The target was an endonuclease, an enzyme that cuts within nucleic acid chains, and the sequence used may represent only one domain. Its site for this nanobody (VHH) binder was a patch of strands and neighbouring loops, offering exposed backbone, charged groups and aromatic rings. All structures and effects on binding described here were computed predictions, not measurements.

Target sequence: MTRGRKPVAAIAEAKKFAERMGYRWQENTHPDLAYDLFIFKPQMACIVRVRQTRYQIDPDAIYENLIPEDLSDVRALPFPKVIPREIWLRTQHERTWRRLRIHELSVGELEWWGPDDYTNPYSR

Starting nanobody: QLQLVESGGGLVQAGGSMRLSCAASGSIINKFMGWHRQAPGKQRELVAAIGNEGTKYDDSVKGRFTISRDNTKNTVYLQMNSLKVEDTAVYYCARLLPASFGAYYWGQGTQVTVSS

Structure prediction before any mutation:
Amino acid sequence: MTRGRKPVAAIAEAKKFAERMGYRWQENTHPDLAYDLFIFKPQMACIVRVRQTRYQIDPDAIYENLIPEDLSDVRALPFPKVIPREIWLRTQHERTWRRLRIHELSVGELEWWGPDDYTNPYSR
Amino acid sequence: QLQLVESGGGLVQAGGSMRLSCAASGSIINKFMGWHRQAPGKQRELVAAIGNEGTKYDDSVKGRFTISRDNTKNTVYLQMNSLKVEDTAVYYCARLLPASFGAYYWGQGTQVTVSS
């Protein structure tokens, strides 16, 4: 099953966001694999799928109900489970992302403030 | 949206301890949650936040306050130790924005008063 149309502009913004957070990236060019970016820095790497919706996102939505196909596709990727998997999710009207860590049976919201307290890319 | 109900506030002597609870009306599993406070005449400020993989504290409370949660009870806690008069405020449980420390919404608040 091939992936549908890529959100090219949103992916381009995600690359810039990753760079501001100190990651380098490699873009996926294989249409049969349901991810957009491999991002990495020393001791840290993950696989990212970028998702932009036309609908509003309820702050209390259950992600399993909101994005079931995206979750299924990312969970099915043929990579070792030790490699972290994320979905970066926003509406078309938002300028920042929900960073979602994808586990086999759950989804968790991650903060952008890793070890650096000033990792907000829009603060300067 | 979830209802957030704070409890555990009250009067405490400086140097004392207090634990606040925030009961949510539904699941908070893996959601960005936290506590804000507002002292009289001051703006509401972030105190502590808890996400899927970490916690963050305002510098004024770091080392004294601990945020935690119990996902089976849909409850967020704030353990406050070594309380100071300056910690006097209304404390609000908050559903936080994932990319910032702002809030989608708050609970009703619980008063914490620290006397000298």

Residues are numbered sequentially along each chain, not by an antibody scheme. Each mutant was made from and compared with the current lead, initially the starting nanobody.

The first mutant carried p.Gly102Arg in CDR3, the third binding loop, where glycine had no stable contact with the target. It was predicted to be severely damaging. The binder could no longer be placed reliably, perhaps because the loop needed glycine's flexibility or small size.

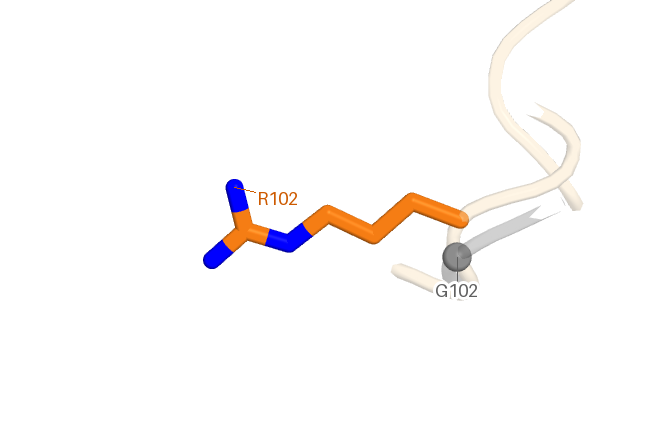
The p.Gly102Arg edit is overlaid on the earlier pose, with old side chains gray, new ones orange and target residues blue in all close-ups, though no target residue is near enough to appear here. Throughout, dashed lines are the polar contacts of just the one model drawn; a bond that most other predictions lack is treated as absent in the text.

In CDR2, p.Gly51Lys replaced a glycine that only grazed target Glu109 and Glu111. This edit was predicted to be highly damaging. No dependable arrangement of the complex emerged, and a long lysine may simply have lacked room.

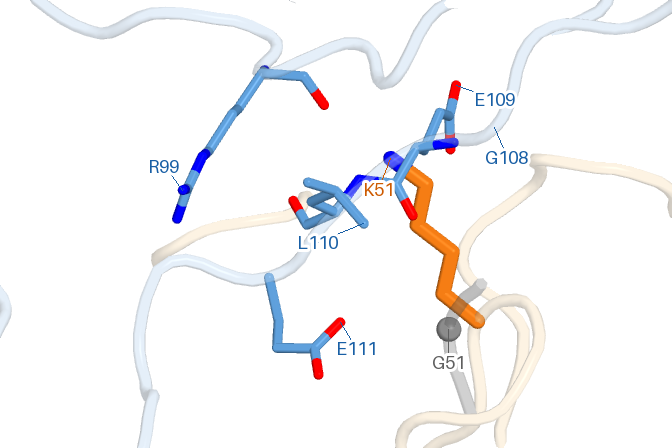
The p.Gly51Lys edit is overlaid on the earlier pose beside target Arg99 and Gly108 to Glu111.

The edit p.Glu53Asp shortened a CDR2 glutamate that formed a salt bridge with target Arg101 and rested against target Leu110. It was predicted to be severely damaging, leaving the binding geometry uncertain. The contacts did not explain so large an effect, although a charge held closer to the backbone might have disturbed the loop.

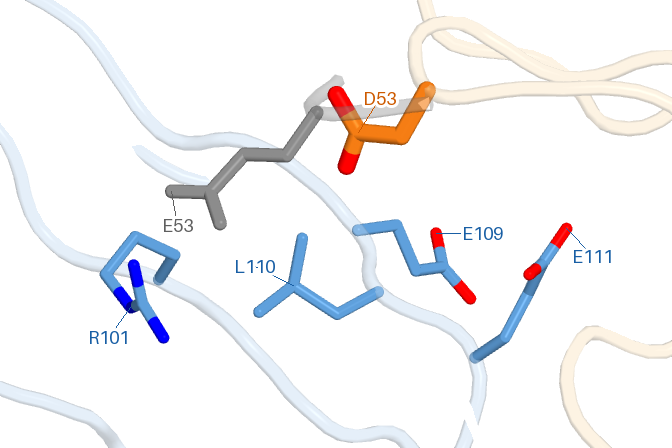
The p.Glu53Asp edit appears with target Arg101, Glu109, Leu110 and Glu111.

Next came p.Asn30Leu in CDR1. The asparagine hydrogen-bonded to the backbone of target Val107, lay against that residue and Gly108, and paired backbone to backbone with target Glu109. Leucine was predicted to be damaging. It yielded no trustworthy placement, plausibly because a hydrocarbon side chain cannot supply the amide's hydrogen bond.

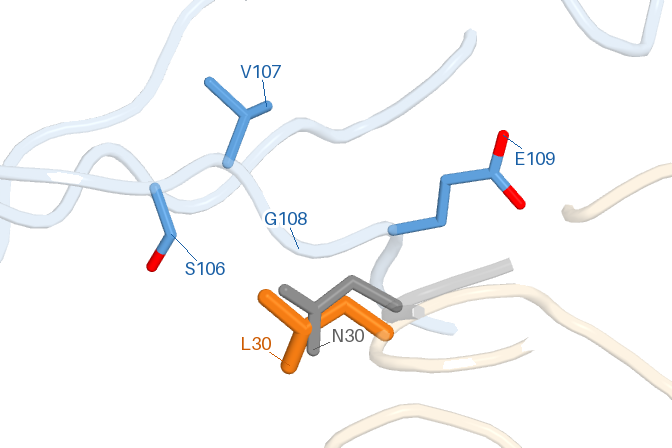
Target Ser106 to Glu109 are drawn around p.Asn30Leu.

With p.Gly54Ser, a small side chain was added to a CDR2 glycine whose backbone hydrogen-bonded to target Glu111. The mutant was predicted to be tolerated, with no clear change, and was not kept. Serine touched Glu111 and hydrogen-bonded to it, while binder Phe101 lost contact with target Trp113, suggesting a roughly even trade.

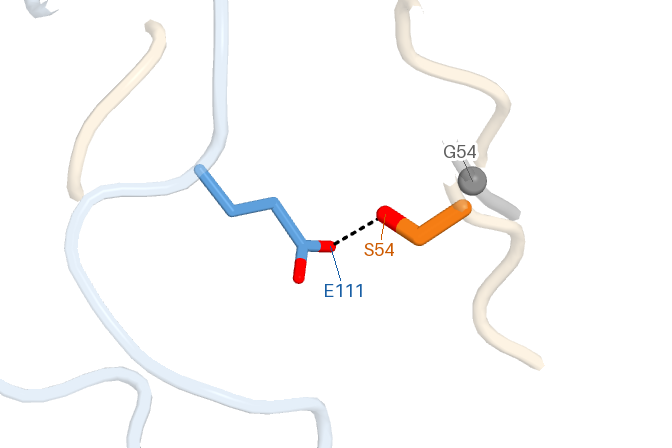
The p.Gly54Ser edit is shown beside target Glu111.

The CDR1 edit p.Lys31Trp replaced a lysine in only marginal contact with target Asp60 and Glu109. Its predicted effect was strongly damaging. The complex could not be modelled with confidence, and a bulky neutral ring probably suited these acidic surroundings less well than a flexible, positive chain.

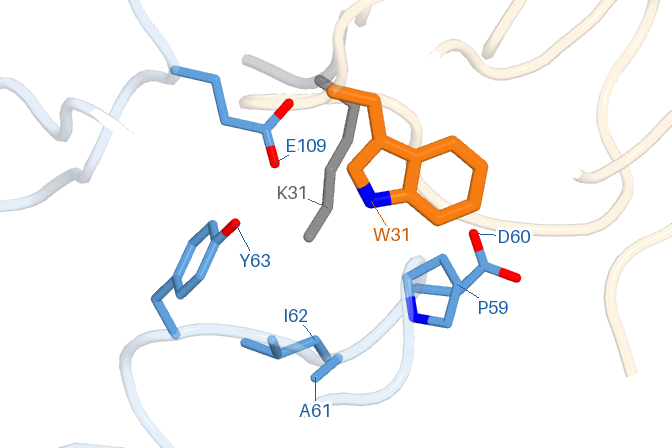
The p.Lys31Trp edit is overlaid on the earlier pose with target Pro59 to Tyr63 and Glu109.

In CDR3, p.Phe101Arg exchanged a ring that lay against target Trp113 for a charged chain. This was predicted to be advantageous, and the mutant became the current lead. Arginine kept the Trp113 contact, binder Phe32 gained packing against target Glu109, and binder Asn52 lost it against target Leu110. Arginine can interact favorably with aromatic rings, but the benefit may equally have come from removing phenylalanine.

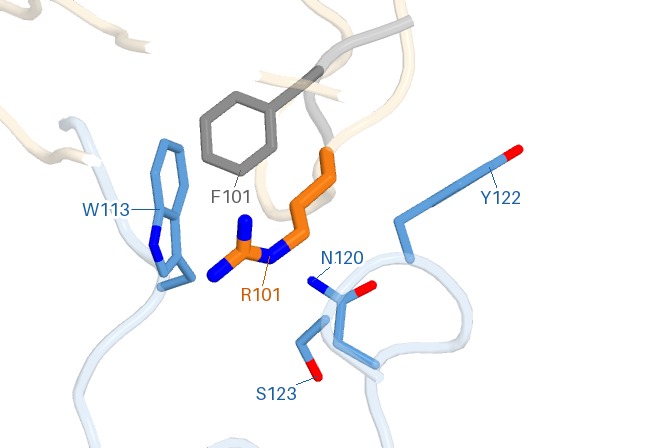
The p.Phe101Arg edit appears with target Trp113, Asn120, Tyr122 and Ser123.

The edit p.Leu97Ser put a small polar residue in place of a CDR3 leucine with no persistent target contact. It was predicted to be advantageous and was carried forward. Serine only brushed target Trp112, but binder Ala99 now met target Arg98, and binder Lys31 hydrogen-bonded to the backbone of target Ala61. Binder Phe32 lost its packing against target Glu109. A smaller residue may have let CDR3 settle closer to the surface.

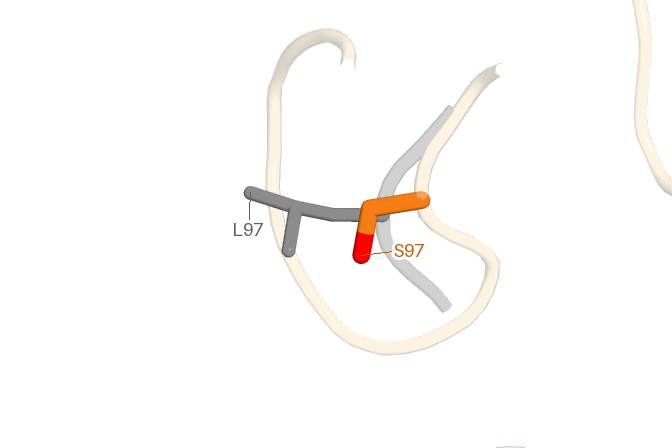
The p.Leu97Ser edit is shown with no target residue close enough to draw.

Another mutant, p.Asn30Val, replaced the CDR1 asparagine that lay along target Val107 to Glu109. Valine was predicted to be damaging. It preserved the Val107 packing and Glu109 backbone pairing but lost the Gly108 contact and the hydrogen bond to Val107. A new salt bridge between binder Lys56 and target Glu111 apparently did not compensate. As with leucine, the missing amide seemed the likeliest cause.

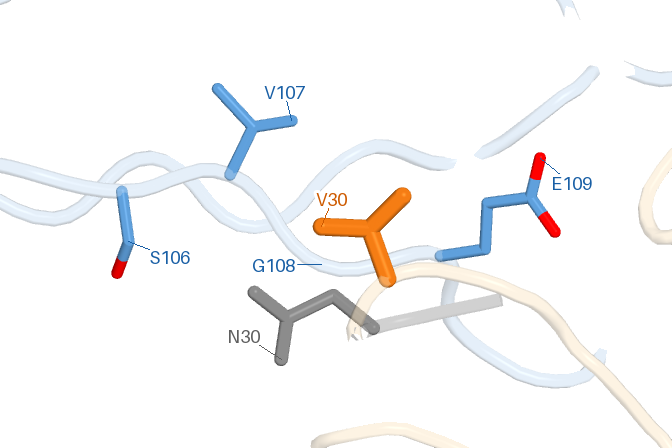
The p.Asn30Val edit lies beside target Ser106 to Glu109.

In p.Phe32Met, the outgoing CDR1 phenylalanine touched target Glu111 and Trp112, with its backbone hydrogen-bonded to target Glu109. The edit was predicted to be advantageous and joined the current lead. Methionine retained those contacts, while binder Ala49 reached Trp112 and binder Lys56 reached Glu111, although the bond from binder Lys31 to target Ala61 disappeared. A flexible hydrophobic chain may have fitted this space better than a rigid ring.

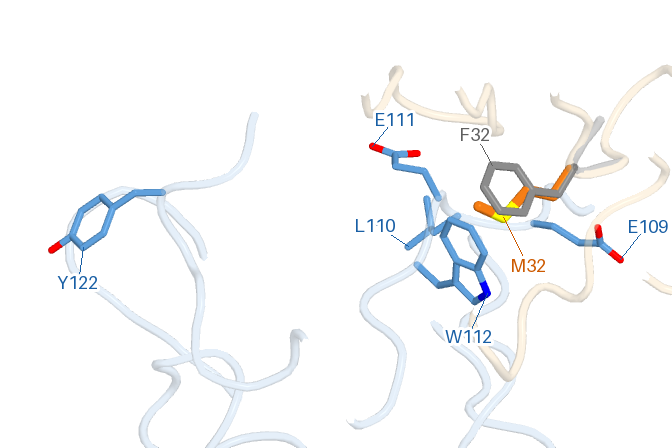
Target Glu109 to Trp112 and Tyr122 accompany p.Phe32Met.

The edit p.Ser97Arg enlarged the CDR3 serine, whose backbone by now hydrogen-bonded to target Trp112. The predicted result was damaging. Arginine found no lasting partner and the binder shifted: its Met32, Leu46 and Ala49 left Trp112, with the latter two moving to target Trp113. Added bulk probably kept the loop from seating as before.

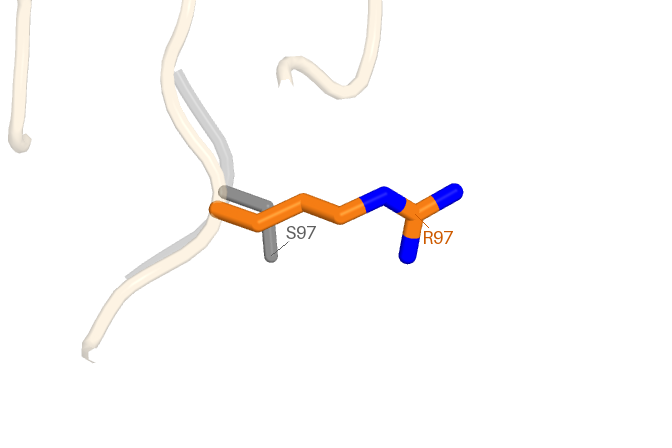
The p.Ser97Arg edit appears with no target residue within drawing range.

With p.Arg101Gly, CDR3 lost a side chain that rested against target Trp112 and Asp117. This was predicted to be tolerated, making little difference, and the current lead kept arginine. Glycine only skimmed target Trp113. Elsewhere, binder Ala49 gained contact with Trp113 while binder Met32 lost Trp112, among other exchanges. Arginine itself therefore seemed dispensable.

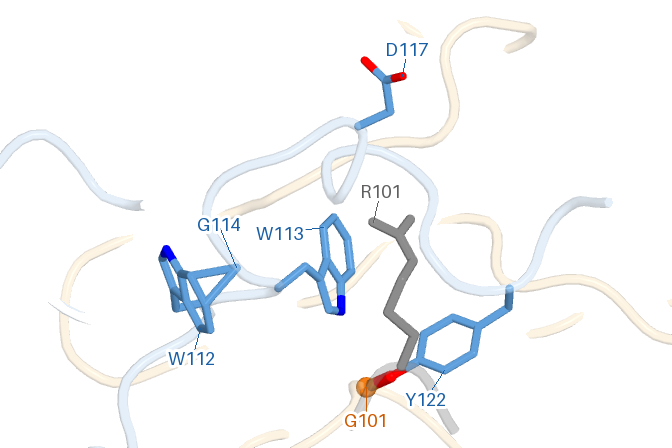
The p.Arg101Gly edit is drawn with target Trp112, Trp113, Gly114, Asp117 and Tyr122.

The mutant p.Glu53Ser removed the CDR2 carboxylate that paired with target Arg101, from a residue that also touched target Leu110 and bonded through its backbone to target Glu111. Serine was predicted to be tolerated, leaving the design about level, and was not adopted. Only the backbone bond survived, but binder Asn52 took up contact with Leu110. The salt bridge was apparently not essential in this lead.

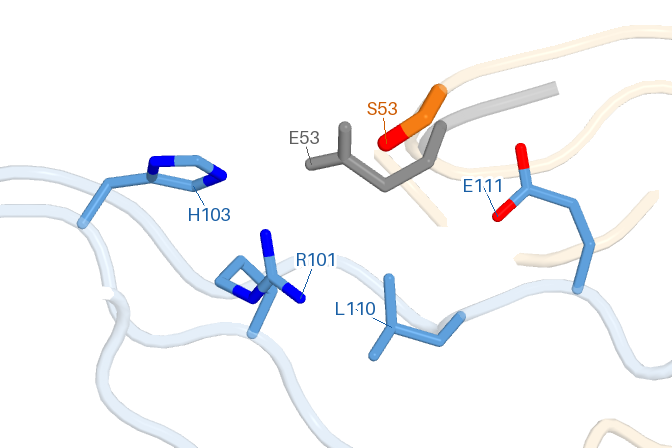
Target Arg101, His103, Leu110 and Glu111 are shown with p.Glu53Ser.

Also in CDR2, p.Lys56Trp replaced a lysine lying against target Glu111 and Trp113. The predicted outcome was a tolerated, essentially neutral edit, so lysine stayed. The new ring touched Trp113, and binder Met32 and Leu46 switched to that residue from target Trp112. Hydrophobic packing seemed to have been redistributed without net gain.

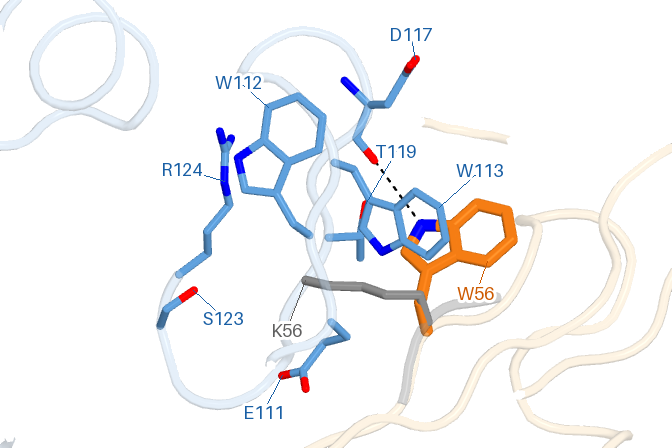
The p.Lys56Trp edit appears among target residues including Glu111, Trp112, Trp113 and Asp117.

The edit p.Ser97Gln placed a longer neutral chain where the CDR3 backbone bonded to target Trp112. Glutamine was predicted to be damaging. It held no stable target contact, and binder Ala99 parted from target Arg98, although binder Glu53 gained a hydrogen bond to target His103. Polarity alone seemed insufficient without serine's small size.

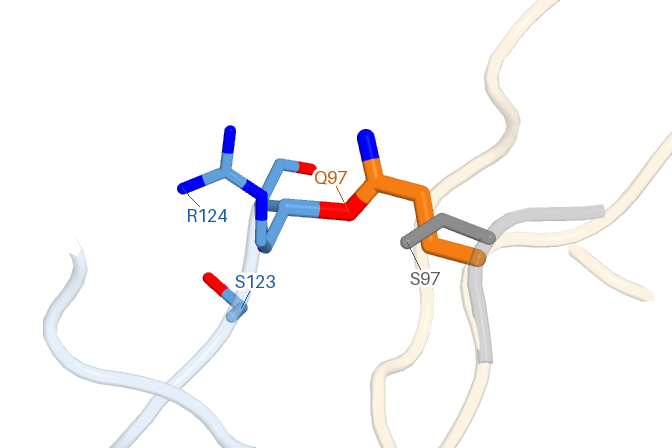
The p.Ser97Gln edit is shown with target Ser123 and Arg124.

In p.Glu53Arg, the charge was reversed on the CDR2 residue that contacted target Arg101, Leu110 and Glu111. This mutant was predicted to be severely damaging. The binder moved, with the new arginine keeping its backbone bond to Glu111 but reaching target Pro115 and Thr119. Binder Asn30 and Met32 lost their backbone bonds to target Glu109. Repulsion from target Arg101 may have driven the rearrangement.

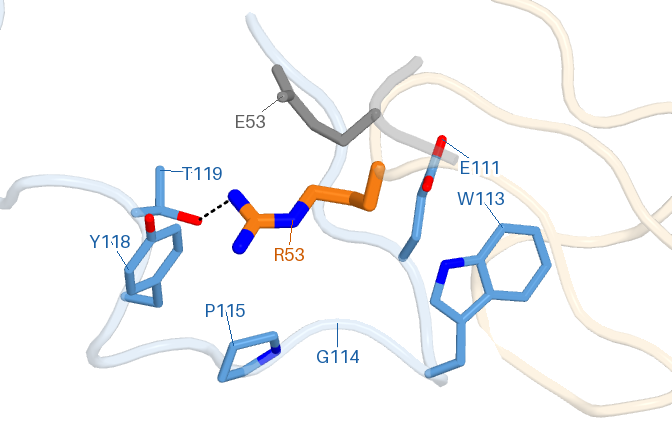
The p.Glu53Arg edit, with the old binder overlaid on the new pose, appears near target residues including Glu111, Trp113, Pro115 and Thr119.

The edit p.Ser97Val introduced a branched hydrophobic residue at the CDR3 serine bonded through its backbone to target Trp112. It was predicted to be strongly damaging. Valine lost that bond and merely grazed target Arg98, while binder Leu46 and Ala49 came off Trp112. Branching beside the backbone may have disfavored the loop shape that serine allowed.

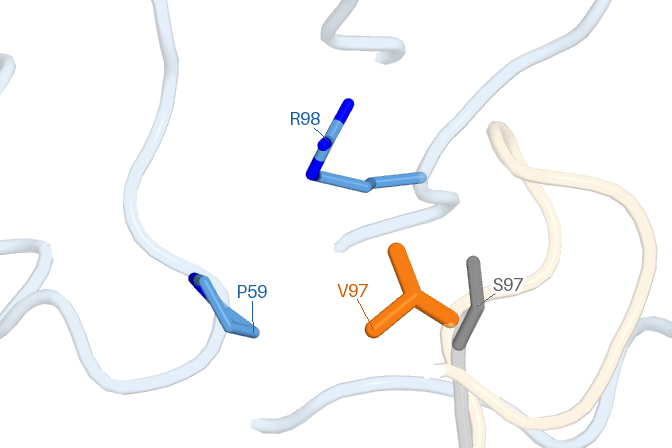
Target Pro59 and Arg98 are drawn with p.Ser97Val.

The CDR2 edit p.Asn52His replaced an asparagine that hydrogen-bonded to target His103, touched target Gly108 and paired with the backbone of target Glu109. Histidine was predicted to be advantageous and entered the current lead. It kept those interactions and added packing against target Arg101 and Leu110. Binder Arg101 also gained a hydrogen bond to the backbone of target Trp113, which binder Lys56 no longer touched. The ring probably filled more space while preserving the polar contact.

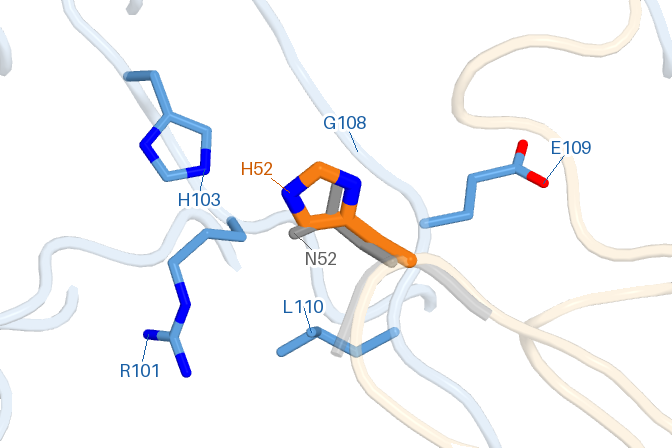
The p.Asn52His edit appears with target Arg101, His103 and Gly108 to Leu110.

With p.Tyr104Phe, the hydroxyl was removed from a CDR3 tyrosine resting on target Pro59. The edit was predicted to be damaging. Phenylalanine still met Pro59, and despite gains elsewhere, binder Arg101 lost its bond to target Trp113. The local contacts did not explain why the hydroxyl mattered.

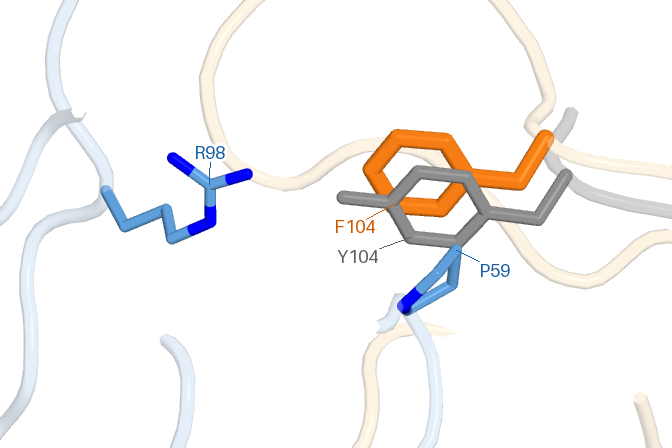
The p.Tyr104Phe edit is shown beside target Pro59 and Arg98.

The best design overall combined p.Phe32Met, p.Asn52His, p.Leu97Ser and p.Phe101Arg. Together these edits were predicted to be greatly advantageous over the start, and the interface was modelled with confidence.

Final nanobody: QLQLVESGGGLVQAGGSMRLSCAASGSIINKMMGWHRQAPGKQRELVAAIGHEGTKYDDSVKGRFTISRDNTKNTVYLQMNSLKVEDTAVYYCARLSPASRGAYYWGQGTQVTVSS

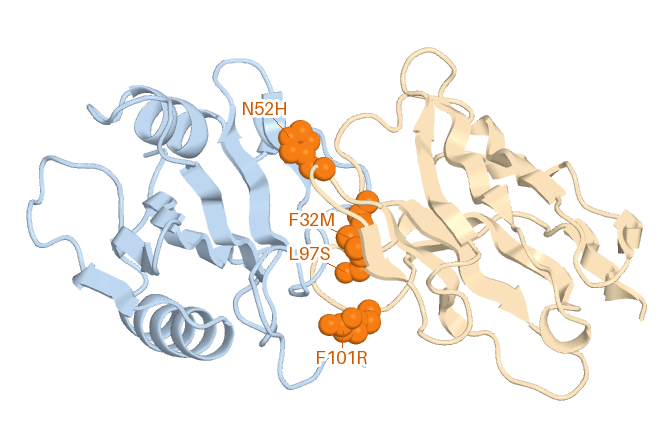
The whole final complex shows the target in pale blue and the binder in pale orange, with side chains that differ from the start as orange spheres.

The predictions favored a binder whose backbone at positions 30, 32 and 52 hydrogen-bonded to target Glu109. The preferred side chains there were asparagine's amide at 30, flexible methionine at 32 and histidine's polar ring at 52. Binder Arg95 formed salt bridges with target Asp60 and Glu109, and binder Tyr105 bonded to Asp60, though neither was varied. Against target Pro59, tyrosine was preferred to phenylalanine at binder position 104.

The favored design also gathered Met32, Leu46, Ala49 and CDR3 around target Trp112, apparently helped by a small serine at binder position 97. There was more freedom at binder 101 (arginine or glycine), 56 (lysine or tryptophan), 54 (glycine or serine) and 53 (glutamate or serine). The predictions argued against giving the binder long positive chains in place of Gly51 or Gly102, tryptophan at 31, leucine or valine at 30, aspartate or arginine at 53, or any of the larger residues tried at 97.